A nanobody against beta-barrel assembly-enhancing protease

An arginine stands on one helix of beta-barrel assembly-enhancing protease from Actinomycetes, its positive charge set beside a nonpolar stretch of leucine, alanine and methionine. A series of nanobody variants was ranked against this site. All structures and binding effects were computed, and none was tested by experiment.

Target sequence: MSDSTFEAFRRAEALVSNGRPLDALRELRPVLDAEPDLPSVVQLAGRAYLNSAQFRRAEEAFSRLIEMDPSDHYSLFALGKTLQRQGRFSEAITKLRLAVAMSPLPEYQEALGEVSARLALGRGDAQAGN

Starting nanobody: QWQLVESGGGLVQAGGSLRLSCTASGFTVRDADSGWYRQTAGNEREWVAFILDDGYTAYADSVKGRFTISRDNAKNTVYLQMNSLKPEDTAVYYCAAIGLGPSPRLHWGQGTPVTVSS

Predicted complex (target, then binder):
């Protein structure tokens, strides 16, 4: 990564952390052009997409990270959150269960709980006699 | 309510084997995700292996090919078969389970110490 590309990546990191995901994506454009497959770049782009409600692009980014490393529990969690934000709870719960199993961080468990509650309400409405 | 009781830990020489057992009460292991974790002094617990309610299993890279997680639903018990043990496998091993209800919580066993001598 060139010095100018690295500086743009660092500015984008700070922008995502400060709740400015669209500004981060502007900084990331030349970084993605130069390093489209670097896991740290793909992850930061995915976080910026998720935080700006660009769920299709976030899903693509985190799915690529999981293909590169199936034990990437953060990307499993982030993909789960992305699917949850789209209302795809059955798909989300699968990713979140894996993330919690690999690393039972409180944030992961909270996300699993939110999706589990939504699925239980749907099942509770339909599960007479169970 | 939920209780998990580990057994099978102890002292073993490098290259040896142990089988850890985790017997559950208050819930059915068939209806929960279960796993094994380990902890050394001064460090956070690290994941070793897990088994989902549908039987899917996964392992940490450091134990792949040496450890096998399994479940016996009739005995309400989860196992960790540990083969080709190394001194770096020395830790306190914990069983854990998490239910998939609307408020999932991770429940831990008491831990069973494993020491692998060189």
């Amino acid at each position: 990564m060139s010095d100018s590309t690295f500086e743009a990546f660092r500015r984008a990191e700070a922008l995502v952390s400060n709740g400015r995901p669209l500004d981060a994506l502007r900084e990331l454009r030349p970084v993605l052009d130069a390093e489209p497959d670097l896991p740290s770049v793909v992850q930061l782009a995915g976080r910026a997409y998720l935080n700006s409600a660009q769920f299709r692009r976030a899903e693509e980014a985190f799915s690529r990270l999981i293909e590169m490393d199936p034990s990437d529990h953060y990307s499993l969690f982030a993909l789960g959150k992305t699917l949850q934000r789209q209302g795809r709870f059955s798909e989300a719960i699968t990713k979140l269960r894996l993330a919690v199993a690999m690393s039972p961080l409180p944030e992961y468990q909270e996300a699993l709980g939110e999706v589990s509650a939504r699925l239980a309400l749907g099942r509770g409405d339909a599960q007479a006699g169970n | 309510q939920w209780q998990l009781v580990e057994s099978g830990g102890g002292l073993v020489q490098a290259g040896g084997s142990l089988r850890l057992s985790c017997t559950a009460s208050g819930f059915t292991v068939r209806d929960a995700d279960s796993g094994w974790y380990r902890q050394t002094a001064g460090n956070e617990r690290e994941w070793v292996a897990f088994i989902l309610d549908d039987g899917y299993t996964a392992y940490a890279d450091s134990v792949k090919g040496r450890f096998t997680i399994s479940r016996d639903n009739a005995k309400n018990t989860v196992y960790l078969q540990m083969n080709s043990l190394k001194p770096e496998d020395t830790a306190v091993y914990y069983c854990a389970a998490i239910g998939l209800g609307p408020s999932p919580r991770l429940h831990w066993g008491q831990g069973t110490p494993v020491t692998v001598s060189s």

Numbering runs sequentially along each chain and follows no antibody scheme. In the starting model, the binder's Asp33 (CDR1) and Asp53 (CDR2) formed salt bridges with target Arg97, while Leu100 (CDR3) lay against it. Binder Tyr37, Trp47, Phe50 and Tyr56 covered the target's Leu98, Ala101, Met102 and Pro104. Each step was built on, and compared with, the best design so far, called the reference.

Step 1. With isoleucine in place of Ala58 and arginine in place of Gly99, predicted affinity increased greatly. Ala58 had made no lasting contact, whereas the longer isoleucine reached target Pro70 and Met102. Position 99 had no steady partner either way. The pose shifted, bringing binder Leu52 onto target Leu98 and binder Leu100 onto target Leu112. Added nonpolar packing was a plausible cause, although the two substitutions were not separated. This variant became the reference.

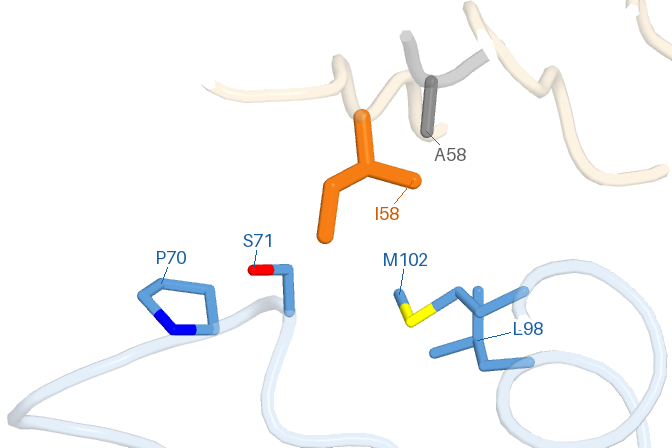
Isoleucine (new, orange) in place of Ala58 (old, gray), with target Pro70, Ser71, Leu98 and Met102 in blue. Each close-up shows one of several predicted models, with close polar atoms joined by dashes; the text counts only contacts that most of the models share.

Step 2. Leucine in place of Ile98 and asparagine in place of Ser103 were expected to enhance affinity substantially. Binder residue 98 kept its contact with target Arg97 and traded target Ala101 for Leu112, while residue 103 made no steady contact before or after. Leucine branches farther from the backbone than isoleucine, a shape that may have fitted this surface better. Both substitutions entered the reference.

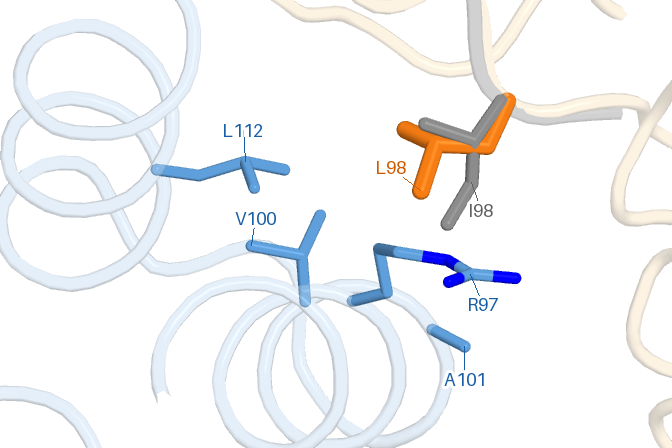
Leucine in place of Ile98, with target Arg97, Val100, Ala101 and Leu112.

Step 3. The variant with tyrosine in place of Leu100 and asparagine in place of Pro104 ranked far lower and was set aside. Binder Leu100 had rested on target Arg97 and Leu112. Binder Pro104 had covered target Gln109, Leu112 and Gly113, with a backbone hydrogen bond to Gln109. No reliable pose emerged, so disruption of this CDR3 packing was only an inference.

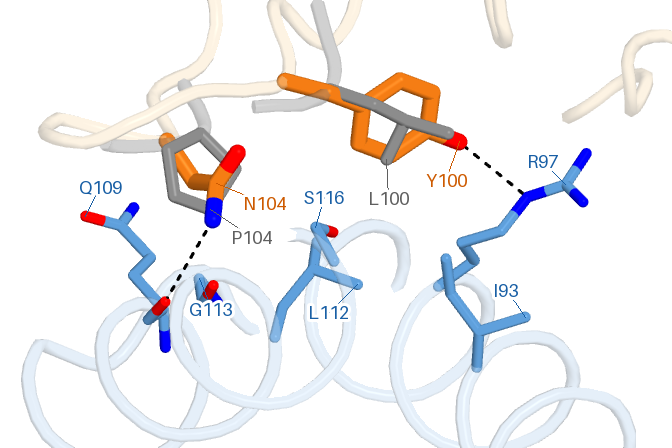
Asparagine in place of Pro104 and tyrosine in place of Leu100, with target Arg97, Gln109 and Leu112.

Step 4. For alanine in place of Phe50 and asparagine in place of Leu100, the predicted effect was negative. Alanine scarcely reached target Ala101, where the phenyl ring had rested, and asparagine only grazed leucine's former partners, target Arg97 and Leu112. Thinner hydrophobic cover at either site could explain the decline. The reference stood.

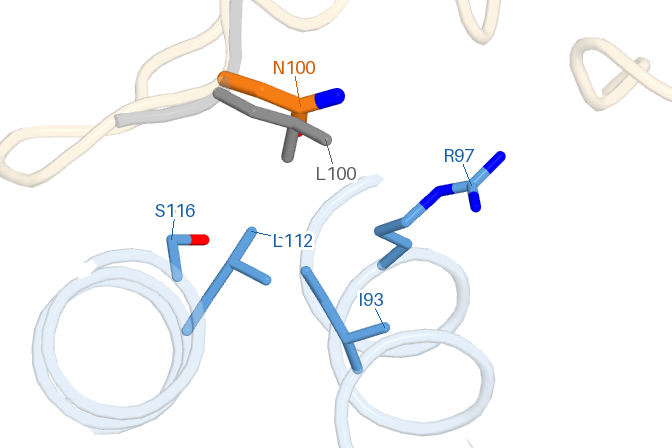
Asparagine in place of Leu100, with target Arg97 and Leu112.

Step 5. Methionine in place of both Leu52 and Tyr56 left predicted affinity essentially unchanged. Both methionines preserved the packing on target Leu98, and Met52 also reached target Arg97. Flexible nonpolar chains apparently served here about as well as leucine and an aromatic ring, but they were not adopted.

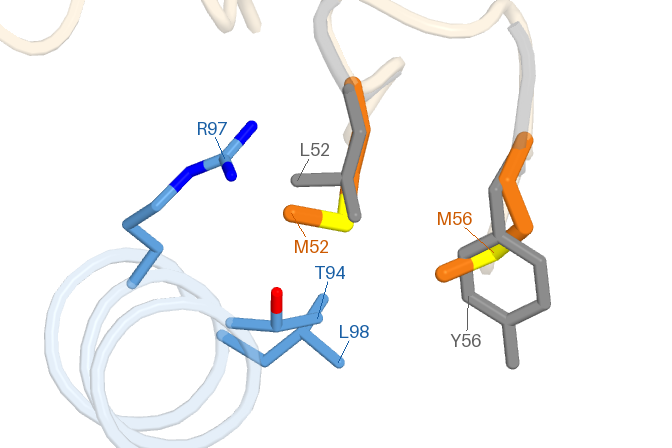
Methionine in place of Leu52 and Tyr56, with target Thr94, Arg97 and Leu98.

Step 6. Glutamine in place of Asp53, together with isoleucine in place of Tyr56, was expected to reduce affinity. A salt bridge to target Arg97 gave way to a glancing contact, and residue 56 left target Leu98. Binder Ile58 picked up that leucine but lost target Pro70. Neutral glutamine cannot form an ion pair, which probably contributed. Neither substitution was kept.

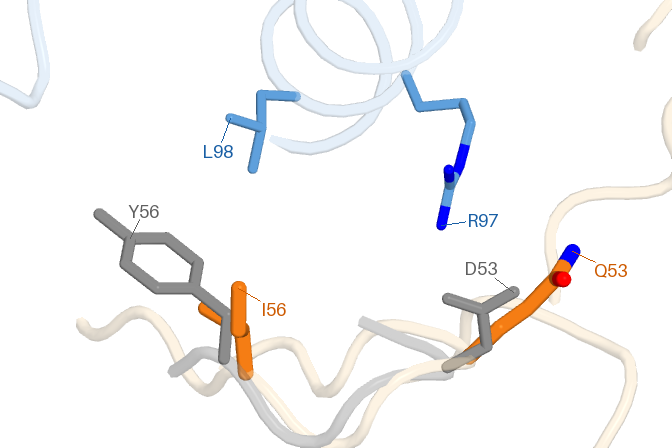
Glutamine in place of Asp53 and isoleucine in place of Tyr56, with target Arg97 and Leu98.

Step 7. With glutamine in place of Asp33 and asparagine in place of Pro104, predicted affinity decreased sharply. The nanobody took a different pose: Gln33 met target Leu22 and Asp23 instead of Arg97, and Asn104 met target Gly19 instead of the helix bearing Gln109. The move suggested that the original site was poorly held without the salt bridge and the proline. The reference was retained.

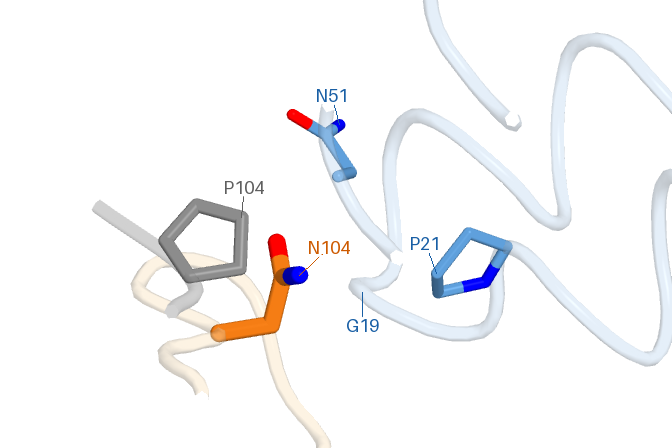
Asparagine in place of Pro104, with the old binder laid onto the new pose beside target Gly19, Pro21 and Asn51.

Step 8. Asparagine in place of Asp33 and glutamine in place of Arg105 had a strongly negative predicted effect and were dropped. The variant could not be placed with confidence. Asp33 had paired with target Arg97, whereas Arg105 had merely brushed target Gln109. Because asparagine resembles aspartate in shape, loss of the negative charge was the likeliest explanation.

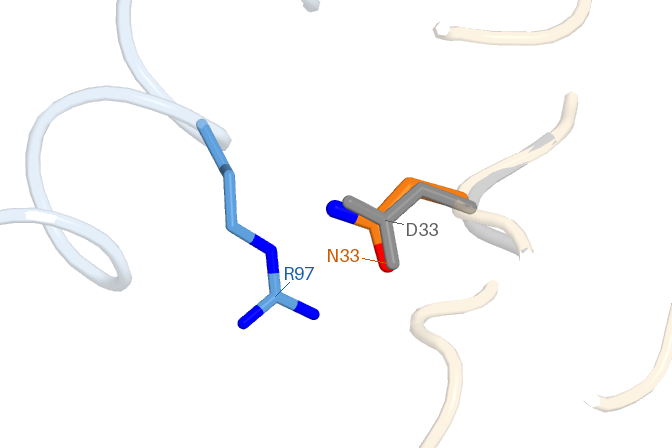
Asparagine in place of Asp33, with the variant laid onto the earlier pose beside target Arg97.

Step 9. A design with serine in place of Asp33 and alanine in place of Tyr56 ranked far below the reference, which stayed. Serine still hydrogen-bonded to target Arg97, but the salt bridge was gone, and alanine fell short of target Leu98. A neutral hydrogen bond may have been a poor replacement for the ion pair, though the missing ring could also have mattered.

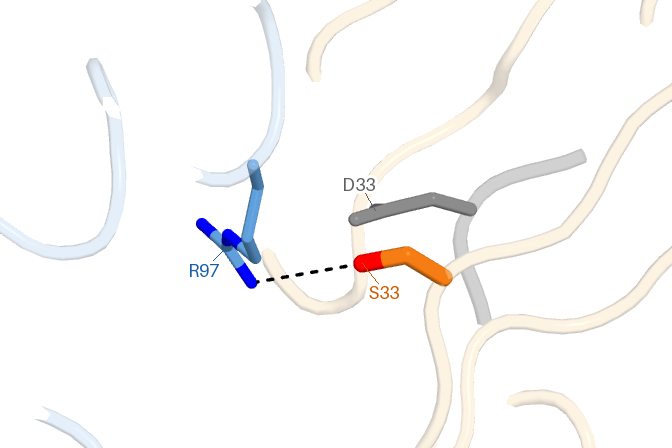
Serine in place of Asp33, with target Arg97.

Step 10. Tyrosine in place of Leu52 and isoleucine in place of Leu100 were expected to reduce affinity greatly. Ile100 held target Arg97 but lost Leu112. Tyr52 remained on target Leu98, while binder Tyr56 left it and binder Tyr37 stopped packing against target Ala101. Altered branching in CDR3, crowding in CDR2, or both may have been responsible. The pair was discarded.

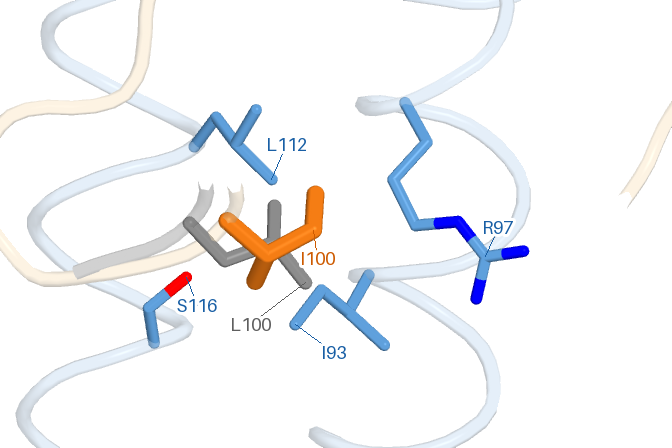
Isoleucine in place of Leu100, with target Arg97 and Leu112.

Step 11. With tryptophan in place of both Phe50 and Leu52, the design ranked much lower and was not kept. The rings retained target Ala101 and Leu98, respectively, and Trp52 added target Thr94. However, the pose shifted, separating binder Trp47, Tyr56 and Ile58 from target Ser71, Leu98 and Pro70. The extra bulk seemed to come at the expense of neighboring contacts.

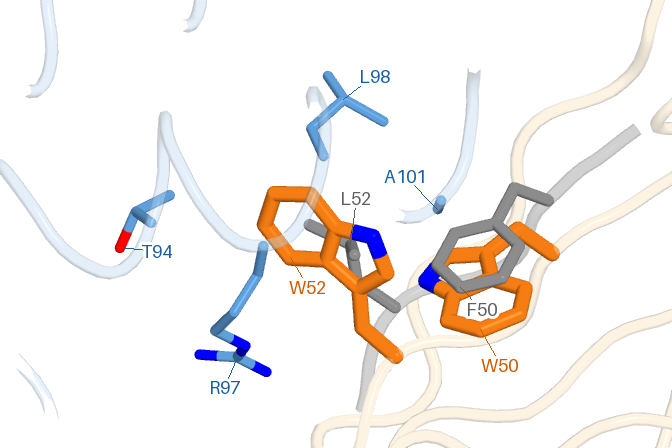
Tryptophan in place of Leu52 and Phe50, with target Thr94, Leu98 and Ala101.

Step 12. For tyrosine in place of Leu52 and isoleucine in place of Leu106, the predicted effect was strongly negative. The two leucines had contacted target Leu98 and target Pro104, respectively. The result was consistent with a ring being unwelcome at binder position 52, but without a dependable pose the cause remained open. The reference did not change.

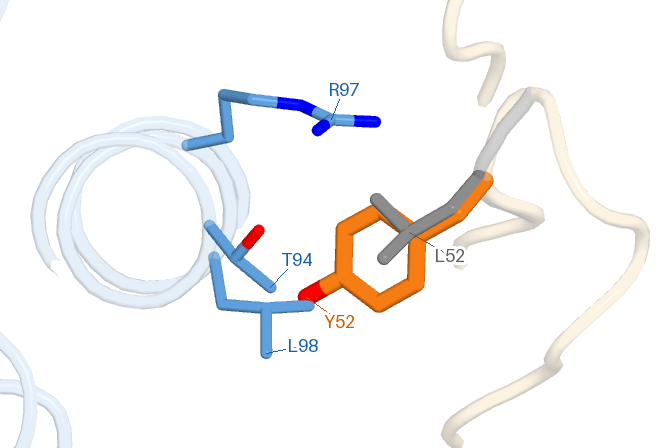
Tyrosine in place of Leu52, with the variant laid onto the earlier pose beside target Thr94, Arg97 and Leu98.

Step 13. Asparagine in place of Leu52 and aspartate in place of Gly101 ranked about level with the reference and were not carried forward. Asn52 only skimmed target Arg97, and Asp101 lost glycine's faint contacts with target Gly113 and Ser116. Binder residues 52 and 56 both left target Leu98, but binder Phe50 gained it, perhaps compensating.

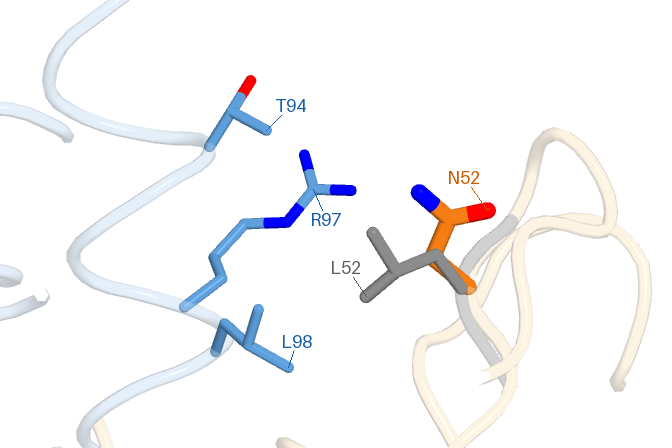
Asparagine in place of Leu52, with target Thr94, Arg97 and Leu98.

Step 14. Isoleucine in place of Thr57 and arginine in place of Pro102 made no appreciable difference to predicted affinity. Residue 57 had no stable partner in either form. Arg102 touched target Gly113 as lightly as proline had and also grazed Ala117. Both positions appeared peripheral in this pose, and the reference remained.

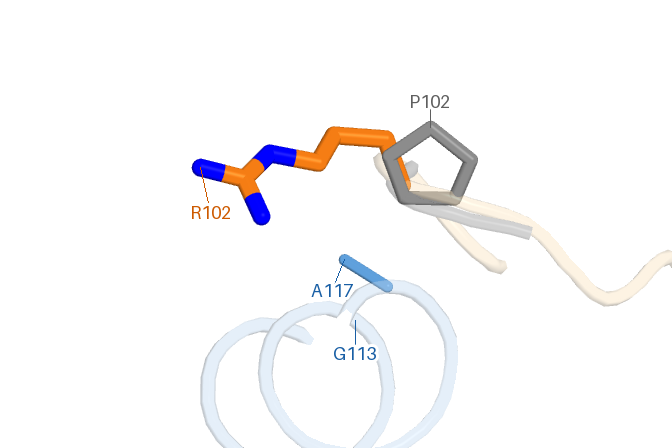
Arginine in place of Pro102, with target Gly113 and Ala117.

Step 15. With serine in place of both Ile58 and Pro104, predicted affinity decreased. Ser58 lost target Pro70 and hardly reached Met102, while Ser104 kept only target Leu112 among proline's partners. A new backbone hydrogen bond from binder Gly101 to target Ser116 apparently did not repay the packing that these small polar residues gave up. Neither was adopted.

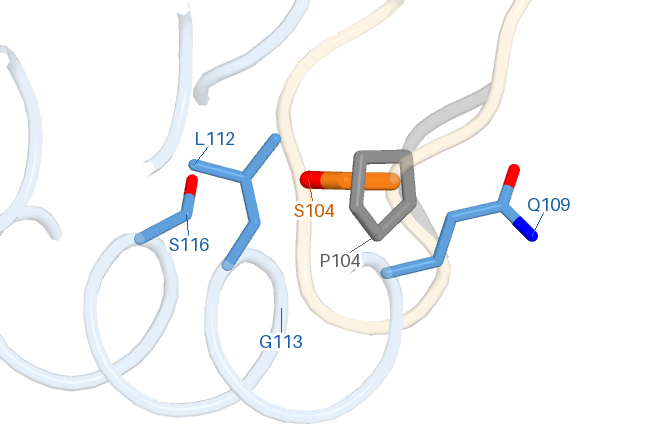
Serine in place of Pro104, with target Gln109, Leu112, Gly113 and Ser116.

Step 16. Isoleucine in place of Leu98 and leucine in place of Pro102 ranked far lower, leaving the reference intact. Binder Ile98 lay on target Val100 instead of Arg97 and Leu112. Leu102 gained target Ala117 and Ala120, but the pose shifted, and binder Tyr37, Trp47 and Ile58 each lost packing. Together with step 2, this suggested a preference for leucine at binder position 98, although neither step isolated it.

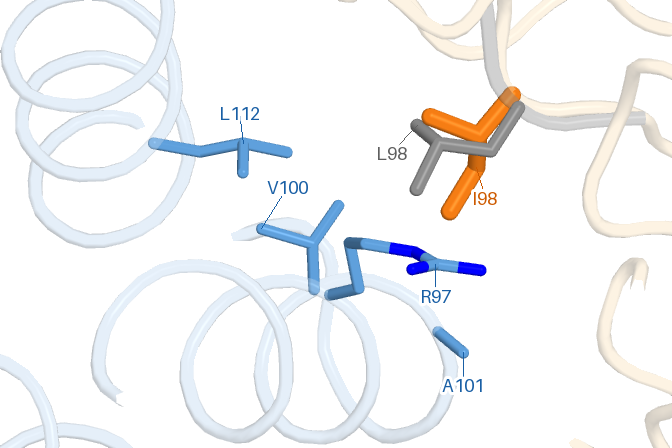
Isoleucine in place of binder Leu98, with target Arg97, Val100 and Leu112.

Step 17. Arginine in place of Leu98 and isoleucine in place of Pro102 were expected to reduce affinity severely and were set aside. No trustworthy pose was obtained. Pro102 had made only marginal contact, whereas binder Leu98 had lain against target Arg97 and Leu112. An arginine there would plausibly face both a like charge and a nonpolar surface.

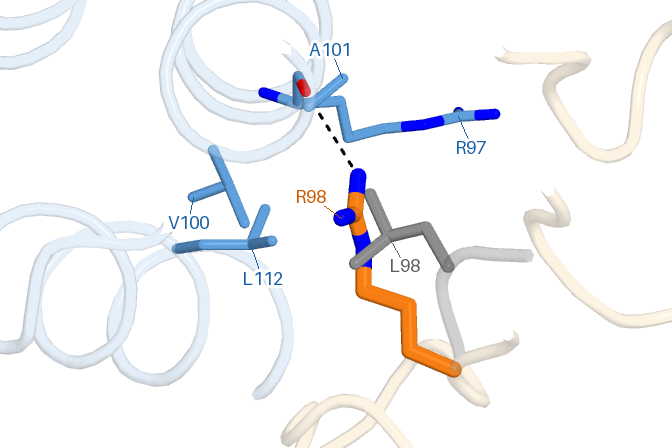
Arginine in place of binder Leu98, with target Arg97, Ala101 and Leu112.

Step 18. With glutamine in place of Leu52 and methionine in place of Leu106, predicted affinity decreased steeply, and the reference was kept. Both residues retained their partners, target Leu98 and target Pro104, so their own contacts did not explain the result. The binder's Pro104, however, lost its hydrogen bond and packing with target Gln109, hinting at an indirect disturbance of CDR3.

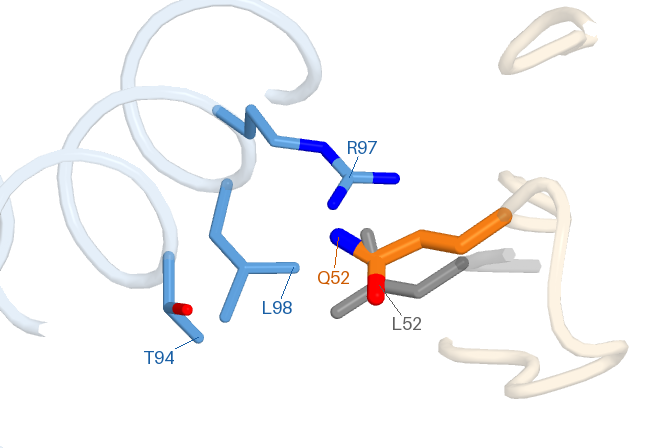
Glutamine in place of Leu52, with target Thr94, Arg97 and Leu98.

The best design overall was that of step 2, carrying Ile58, Leu98, Arg99 and Asn103. It ranked far higher than the start, and its interface was modeled with confidence.

Final nanobody: QWQLVESGGGLVQAGGSLRLSCTASGFTVRDADSGWYRQTAGNEREWVAFILDDGYTIYADSVKGRFTISRDNAKNTVYLQMNSLKPEDTAVYYCAALRLGPNPRLHWGQGTPVTVSS

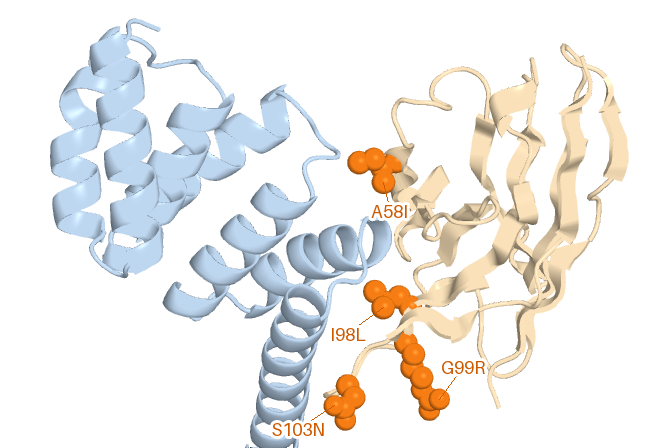
The final complex, with the target pale blue, the binder pale orange and side chains that differ from the start as orange spheres.

The predictions favored a binder that met target Arg97 in two ways, with aspartates at positions 33 and 53 pairing with its charge, and leucines at 98 and 100 packed against it and target Leu112. They also favored nonpolar cover nearby: binder Ile58 on target Pro70 and Met102, binder Phe50 on target Ala101, and binder Pro104 along target Gln109, Leu112 and Gly113 with its backbone hydrogen bond intact. Binder Leu106 and the unvaried framework residues Tyr37 and Trp47 completed this surface. Beside target Leu98, binder positions 52 and 56 allowed some latitude, since both accepted methionine.

Designs ranked lower when they neutralized either aspartate, replaced a CDR3 leucine even with isoleucine, put an aromatic ring at 52, or used small polar residues at 58 and 104. Because substitutions came in pairs, these preferences remain inferences, best supported where several variants agreed.